# A nanobody against aspartate kinase

The target is aspartate kinase from Chloroflexota: MGNGNGRLPSPGEKSRMEPRHGGETVINGKFQAGGLIQNDHLAMIGIMDIPSRPGVGGRLFSALSERGINVELIVHLIDLEERDHVVLCVDRDDLSEALAVAEHVREKVGGKAVTSDPEVAMVSLFGLDFRQQRGVASRMCKTLGDCNINIRAISTSISTITCVIEAQRLDEAVRALRDAFALP

The starting nanobody, numbered sequentially along its chain: QVQLVESGGGSVQAGGSLRLSCAASGVTFGISAIGWFRQAPGKQREFVAAIIIAFEITYYADSVKGRFTITRDNAKNTMYLQMDSLKPEDTAVYYCNARWRDLGGEPYRYWGQGTQVTVSS

Here is the predicted structure of the unmutated complex.
């Protein structure tokens, strides 16, 4: 946690007048981001083993939207047997209704199962320089991994990286990320 | 670049147990699924078990259900395959495999070098 990396001169060592890089006490040597967004009140839903035809995600999105349910994140996954899965996050208060919709969609499109995790959270870094996105994503993931926080899903855009994690670990994740990144 | 290194293979008599390990290193944040395939001499490589990371859902081939258990240790970035009640038919080279989706859109796979499991009658 603390920065204990100061160097003291050894006895007999001639003193070195260091020009201070503007960075060590003034400049933060961390990646910069515009800010950090969090949502601790989410649930995650999966429709497993869906057919690979276009439009399944859109159908699910539309069905949820017709019920007034906001989708906070949606990603497609492919497993080791080349099966497609759709994973999404909704407000935890919408979980029961969203599961009913997901089961209806599963039946119509031919998916195998609906699964859920009622207690997830989302943490995002935004306002990123797109040229640094890969380095920022790697640092974000390493920061969470060093805390032993499992990243359930990750989504990126040009300026934003979002990780889905266990809800109970959100406060710890946020603290670690604020320590690892230069944030306003 | 993801690297996968298997260990834990060996010889055991039928009915015995082995635990395989797969340590992942490198840029691992894009792994969406990780698991095991195996290949017996003269046969095609076949799926054994996997974990879908998002829900920590495990999948097993029918031939190993109830006998094999796949788990993951996030702190060590290591996956395990506990193999119990081993049969001579389980003799094969076991390969760790991870499916990574490049955030630029192209999915691809990483394979380990394999570890031999030999089950004697």

Every structure and effect described here comes from computational prediction rather than measurement.

## The CDR1 and CDR2 loops

The swaps A33K, A54R and F55S modify the binder together, and its predicted affinity falls sharply. Originally, A33 in CDR1 rests against target D79 and L80. In CDR2, the backbone of A54 hydrogen-bonds to target R152, and F55 covers target strand residues M44, I45, G46, V87, T115 and S116. The variant docks differently: R54 and S55 find no lasting partners, while K33 meets target R67 and E97.

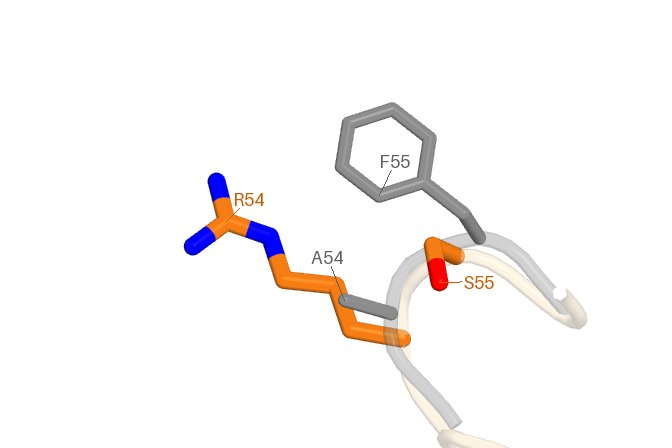
F55S and A54R, with the old binder laid onto the new pose; old side chains are gray, new ones orange and target residues blue, though none is close enough to draw here. Throughout, dashed lines are the polar contacts of just the one model drawn; a bond that most other predictions lack is treated as absent in the text.

With A50Y, F55R and R99W in place, predicted engagement is far worse than for the starting design. No reliable docking emerges. Three contact points change at once: A50 against target L80, F55 on the strands, and the salt bridge from R99 in CDR3 to target E82.

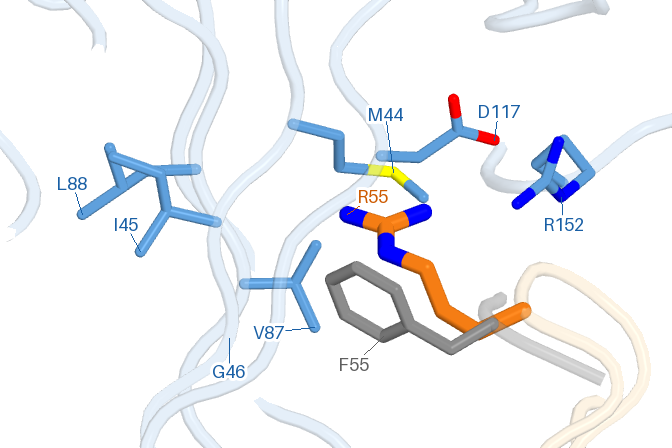
F55R, laid onto the earlier pose, with target M44, I45, G46 and V87.

When it comes to T28I, S32V and I52L, predicted binding gets better. In CDR1, T28 had no stable partner, whereas I28 grazes target C141. V32 turns serine's faint contact into nonpolar packing against target L77. L52 keeps target H85 but gives up M48 and D79. Elsewhere, binder R99 gains a hydrogen bond to the target D79 backbone, and binder D102 and L103 reach target R134. No swap can take sole credit, and all three carry forward.

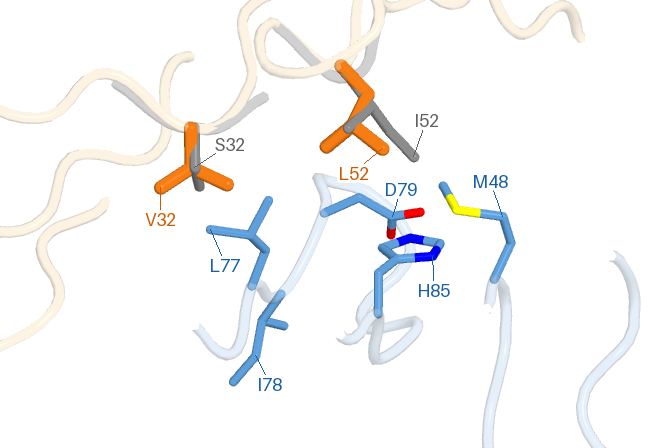
I52L and S32V with target M48, L77, I78, D79 and H85.

## CDR3 and the target's 77–82 stretch

The R109F variant's engagement with the target likely fades greatly. In CDR3, R109 lies against target L80, hydrogen-bonds to its backbone and forms a salt bridge with target E82. Phenylalanine keeps only the nonpolar contact. The pose shifts and the bridge from binder D102 to target R134 disappears, suggesting that the polar bonds at 109 help position the binder.

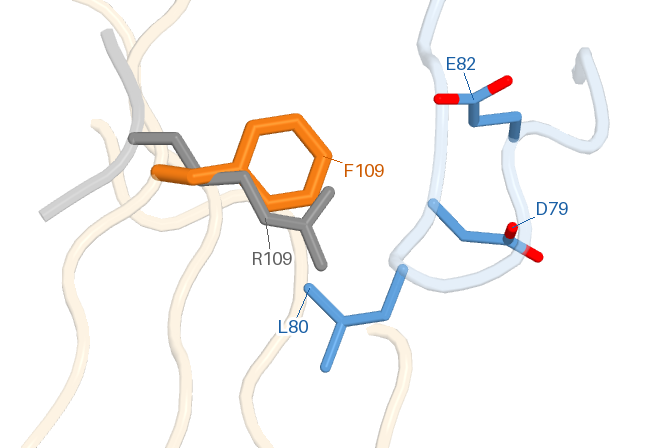
R109F with target D79, L80 and E82.

Following P107H, the binder is predicted to bind more tightly. Proline at this CDR3 position has no consistent contact. Histidine settles against target L77 and I78 and hydrogen-bonds to the I78 backbone, a bond proline cannot donate. Binder R101 also reaches target V75, and binder A75 bonds to target N148. These gains apparently outweigh the loss of the D102 salt bridge and R99's backbone bond. H107 joins the best design so far.

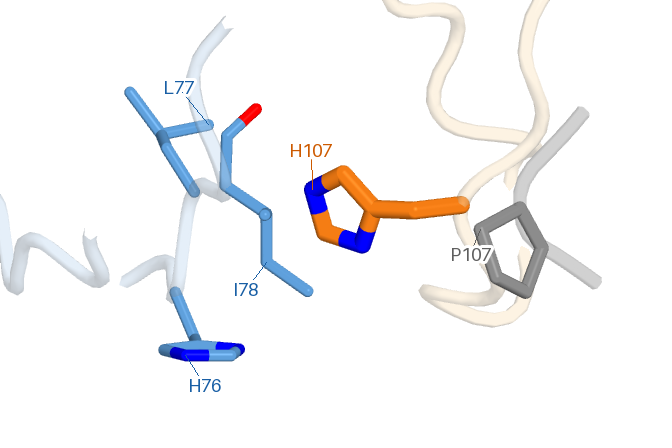
P107H with target H76, L77 and I78.

## The target's strands and their surroundings

Modifying the binder through A33W, L52R and F55I lowers its predicted affinity steeply, leaving no dependable pose. Tryptophan may crowd target D79 and L80, arginine brings charge beside target H85, and isoleucine lacks the flat ring of F55, which now also touches target M48. Their separate effects are unknown.

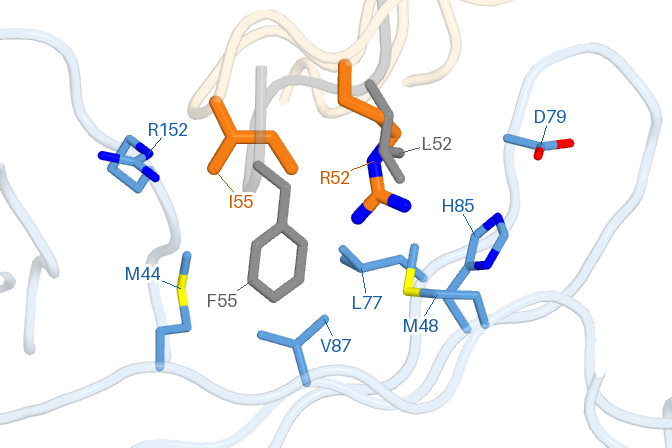
F55I and L52R, laid onto the earlier pose, with target M44, M48, H85 and V87.

With V32N, F55L and E56G in place, modelled engagement is much worse than for the best design so far. N32 only brushes target L77 and I78. L55 retains target M44, M48 and V87 but loses the rest of the ring's footprint. G56 gives up glutamate's hydrogen bond to target N150 and its contact with target R152. Binder F29 also leaves the target helix residues A137 and S138, so the losses spread beyond the swapped positions.

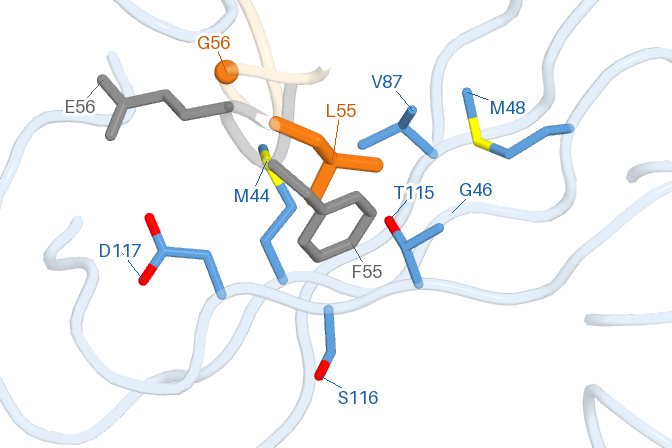
F55L and E56G with target M44, G46, M48 and V87.

As for R109K, predicted binding stays about where it was. Lysine reproduces arginine's contacts with target L80 and E82, including the backbone hydrogen bond and salt bridge. Together with R109F, this suggests that the position needs a long, positive hydrogen-bond donor. R109 is retained.

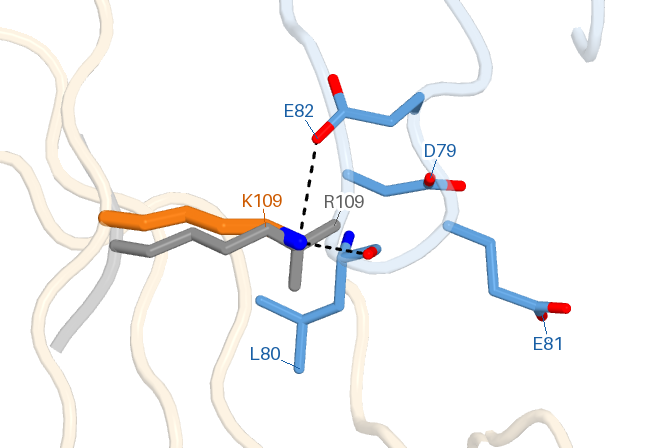
R109K with target D79, L80, E81 and E82.

The F55G variant's engagement likely weakens drastically, and no convincing complex forms. This swap isolates position 55. Glycine removes the whole side chain from the largely nonpolar patch around target M44, M48 and V87 and makes the loop more flexible. The ring therefore appears to be an anchor.

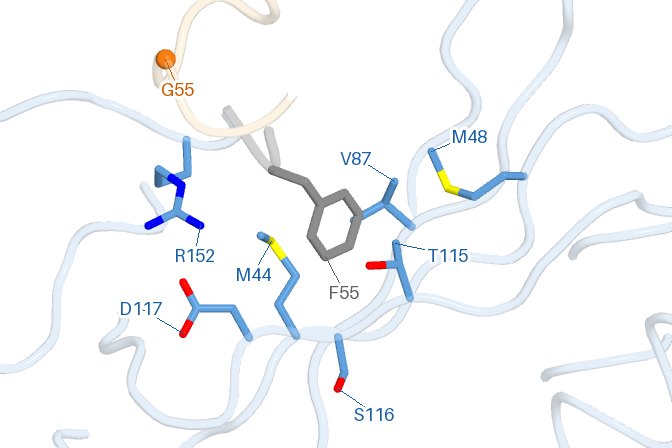
F55G, laid onto the earlier pose, with target M44, M48, V87 and T115.

Following I34L, F55Y and R101L, the binder is expected to bind far less tightly, and its placement is uncertain. I34 only skims target L80, but R101 contacts target V75 and hydrogen-bonds to the H76 backbone, which a leucine side chain cannot do. Tyrosine's hydroxyl might fit poorly on the strands, although this combination cannot establish that.

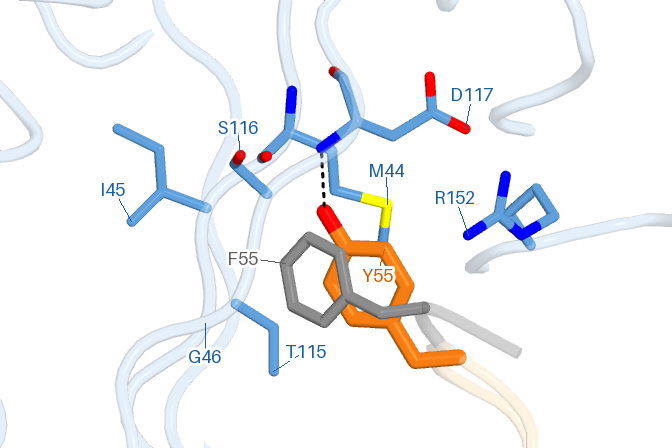
F55Y with target M44, I45, G46, T115 and S116.

L52A shortens a CDR2 side chain, and predicted affinity drops sharply. Leucine rests on target H85, while alanine holds no contact. The pose shifts, binder F29 loses target A137 and S138, and binder L103 loses its backbone bond to target T156. Since both isoleucine and leucine reach H85, nonpolar bulk here probably helps seat the whole binder.

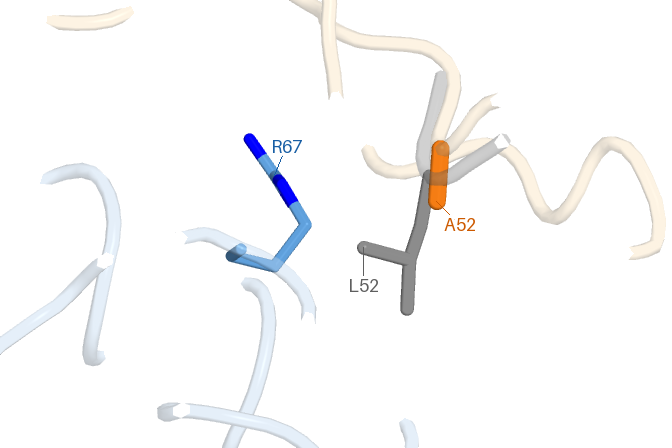
L52A, with the old binder laid onto the new pose, and target R67.

## The helix face and the polar contacts

With F29M, N97G and R99K in place, predicted engagement is far poorer, with no trustworthy docking. In CDR1, F29 lays its ring on target helix residues A137, S138 and C141, a fit that flexible methionine may not match. N97 merely grazes target L80, and K99 keeps the charge that pairs with target E82. Even these fairly mild changes may add up, but the cause is unresolved.

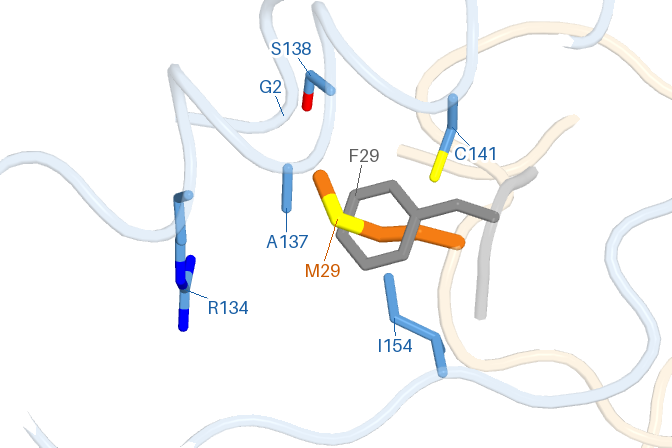
F29M, laid onto the earlier pose, with target A137, S138 and C141.

Turning to F29S, F55L and E56G, predicted binding gets much worse. The latter two swaps still allowed a pose when accompanied by V32N, but here none is secure. Shrinking the helix-facing ring as well as the strand-facing one plausibly leaves too little to hold the binder.

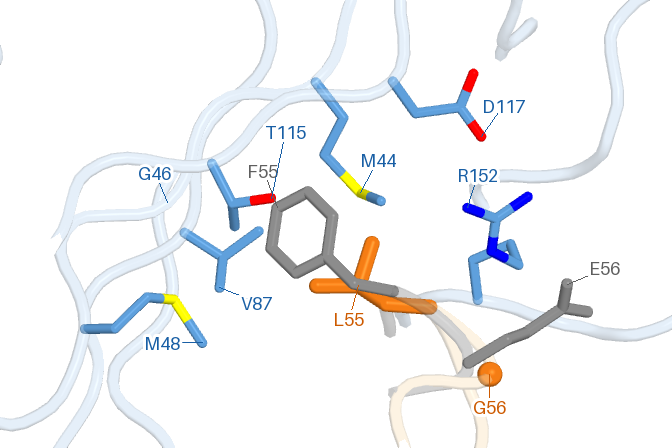
F55L and E56G, laid onto the earlier pose, with target M44, M48, V87 and R152.

The R99Y variant's engagement likely falls a long way. Tyrosine keeps arginine's contacts with target I78 and D79, adds target L80 and hydrogen-bonds to target E82. The salt bridge is gone, however. Beside this acidic stretch, positive charge seems to matter more than extra contact.

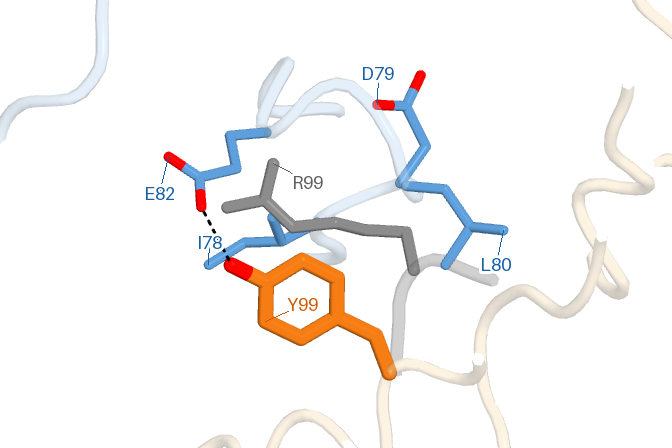
R99Y with target I78, D79, L80 and E82.

Following F29Y, F55D and I57Y, the binder should bind far more weakly, according to a prediction that yields no settled pose. Aspartate puts a charge where F55 covers nonpolar target residues, which is probably costly. The tyrosines also add a hydroxyl at the target helix and bulk where I57 lightly touches target M48 and T115, so the blame cannot be divided.

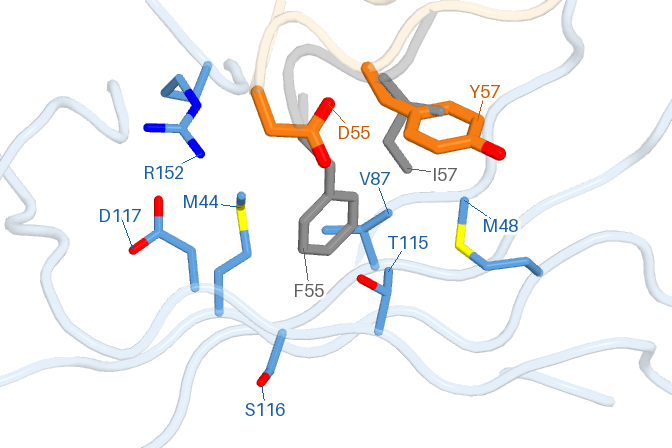
F55D and I57Y, laid onto the earlier pose, with target M44, M48, V87 and T115.

Through G35D, L103F and R109K, the binder's predicted affinity falls heavily, and its docking becomes unclear. R109K is tolerated alone, which points toward the other swaps. D35 adds charge near target L80. F103 enlarges a CDR3 leucine that fits against target Q133, A137 and T156.

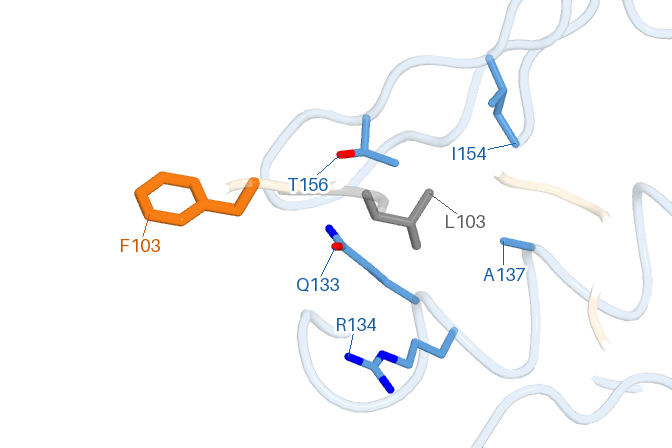
L103F, laid onto the earlier pose, with target Q133, A137 and T156.

With E56Q in place, the target is predicted to be engaged about as well as by the best design so far. Glutamine preserves both the hydrogen bond to target N150 and the contact with target R152. Negative charge thus appears dispensable here, despite the neighboring arginine. E56 stays.

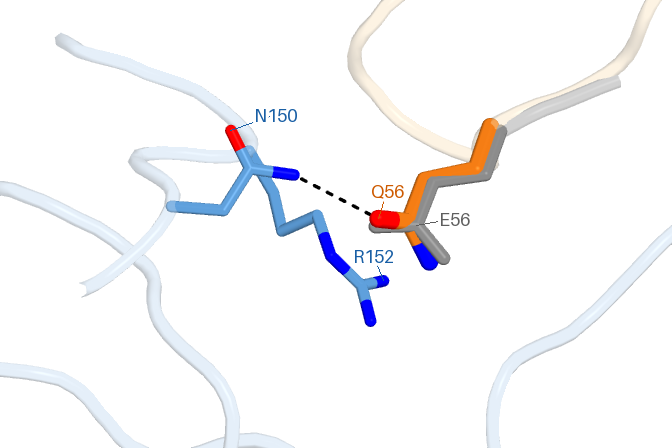
E56Q with target N150 and R152.

When it comes to L52G, Y59H and L103Y, predicted binding gets far worse, without a credible pose. Glycine removes the support on target H85, echoing L52A. In CDR2, Y59 lies against target D79 and E81 and bonds to the L80 backbone, which shorter histidine may not reach. Y103 adds bulk near target T156. None of these effects is isolated.

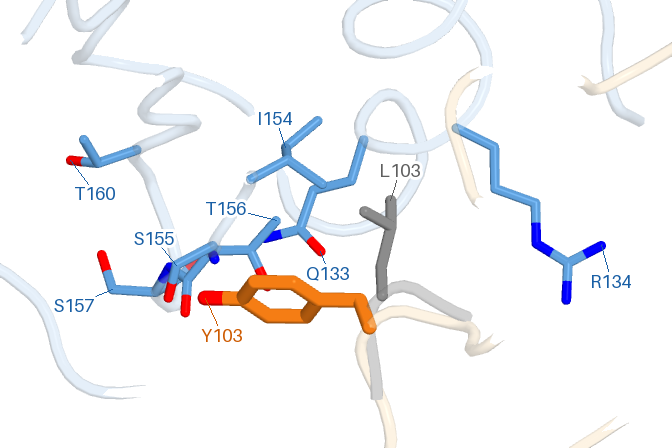
L103Y, laid onto the earlier pose, with target Q133, R134, I154 and T156.

## What the target asks of a binder

The best design overall carries T28I, S32V, I52L and P107H, and its predicted binding is far better than the starting design's: QVQLVESGGGSVQAGGSLRLSCAASGVIFGIVAIGWFRQAPGKQREFVAAILIAFEITYYADSVKGRFTITRDNAKNTMYLQMDSLKPEDTAVYYCNARWRDLGGEHYRYWGQGTQVTVSS

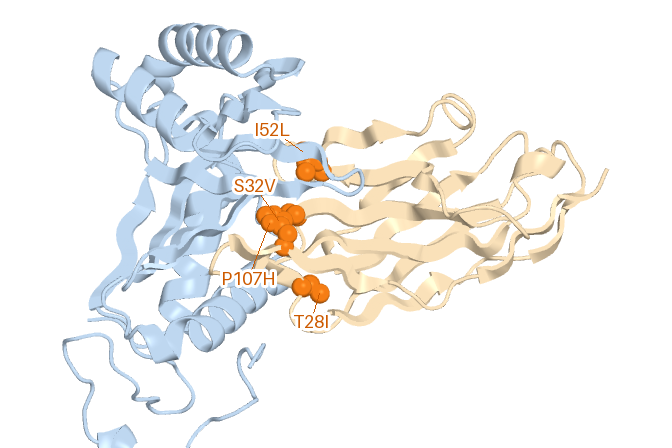
The whole final complex, with the target pale blue, the binder pale orange and side chains that differ from the start as orange spheres.

The predictions favor phenylalanine at binder position 55, spread over the target strands around M44, M48 and V87, and a bulky aliphatic residue at 52 against target H85. They favor positive charge at 99 and 109 toward target E82, with arginine or lysine serving at 109. Histidine at 107 adds packing and a backbone hydrogen bond at target I78. Position 56 accepts either glutamate or glutamine to reach target N150.

Binder F29 on the target helix, V32 on target L77 and L103 near target T156 also look worth keeping, although they change only in combinations. The predictions argue against stripping the side chains from 52 or 55, and against trading either salt bridge to target E82 for an aromatic ring.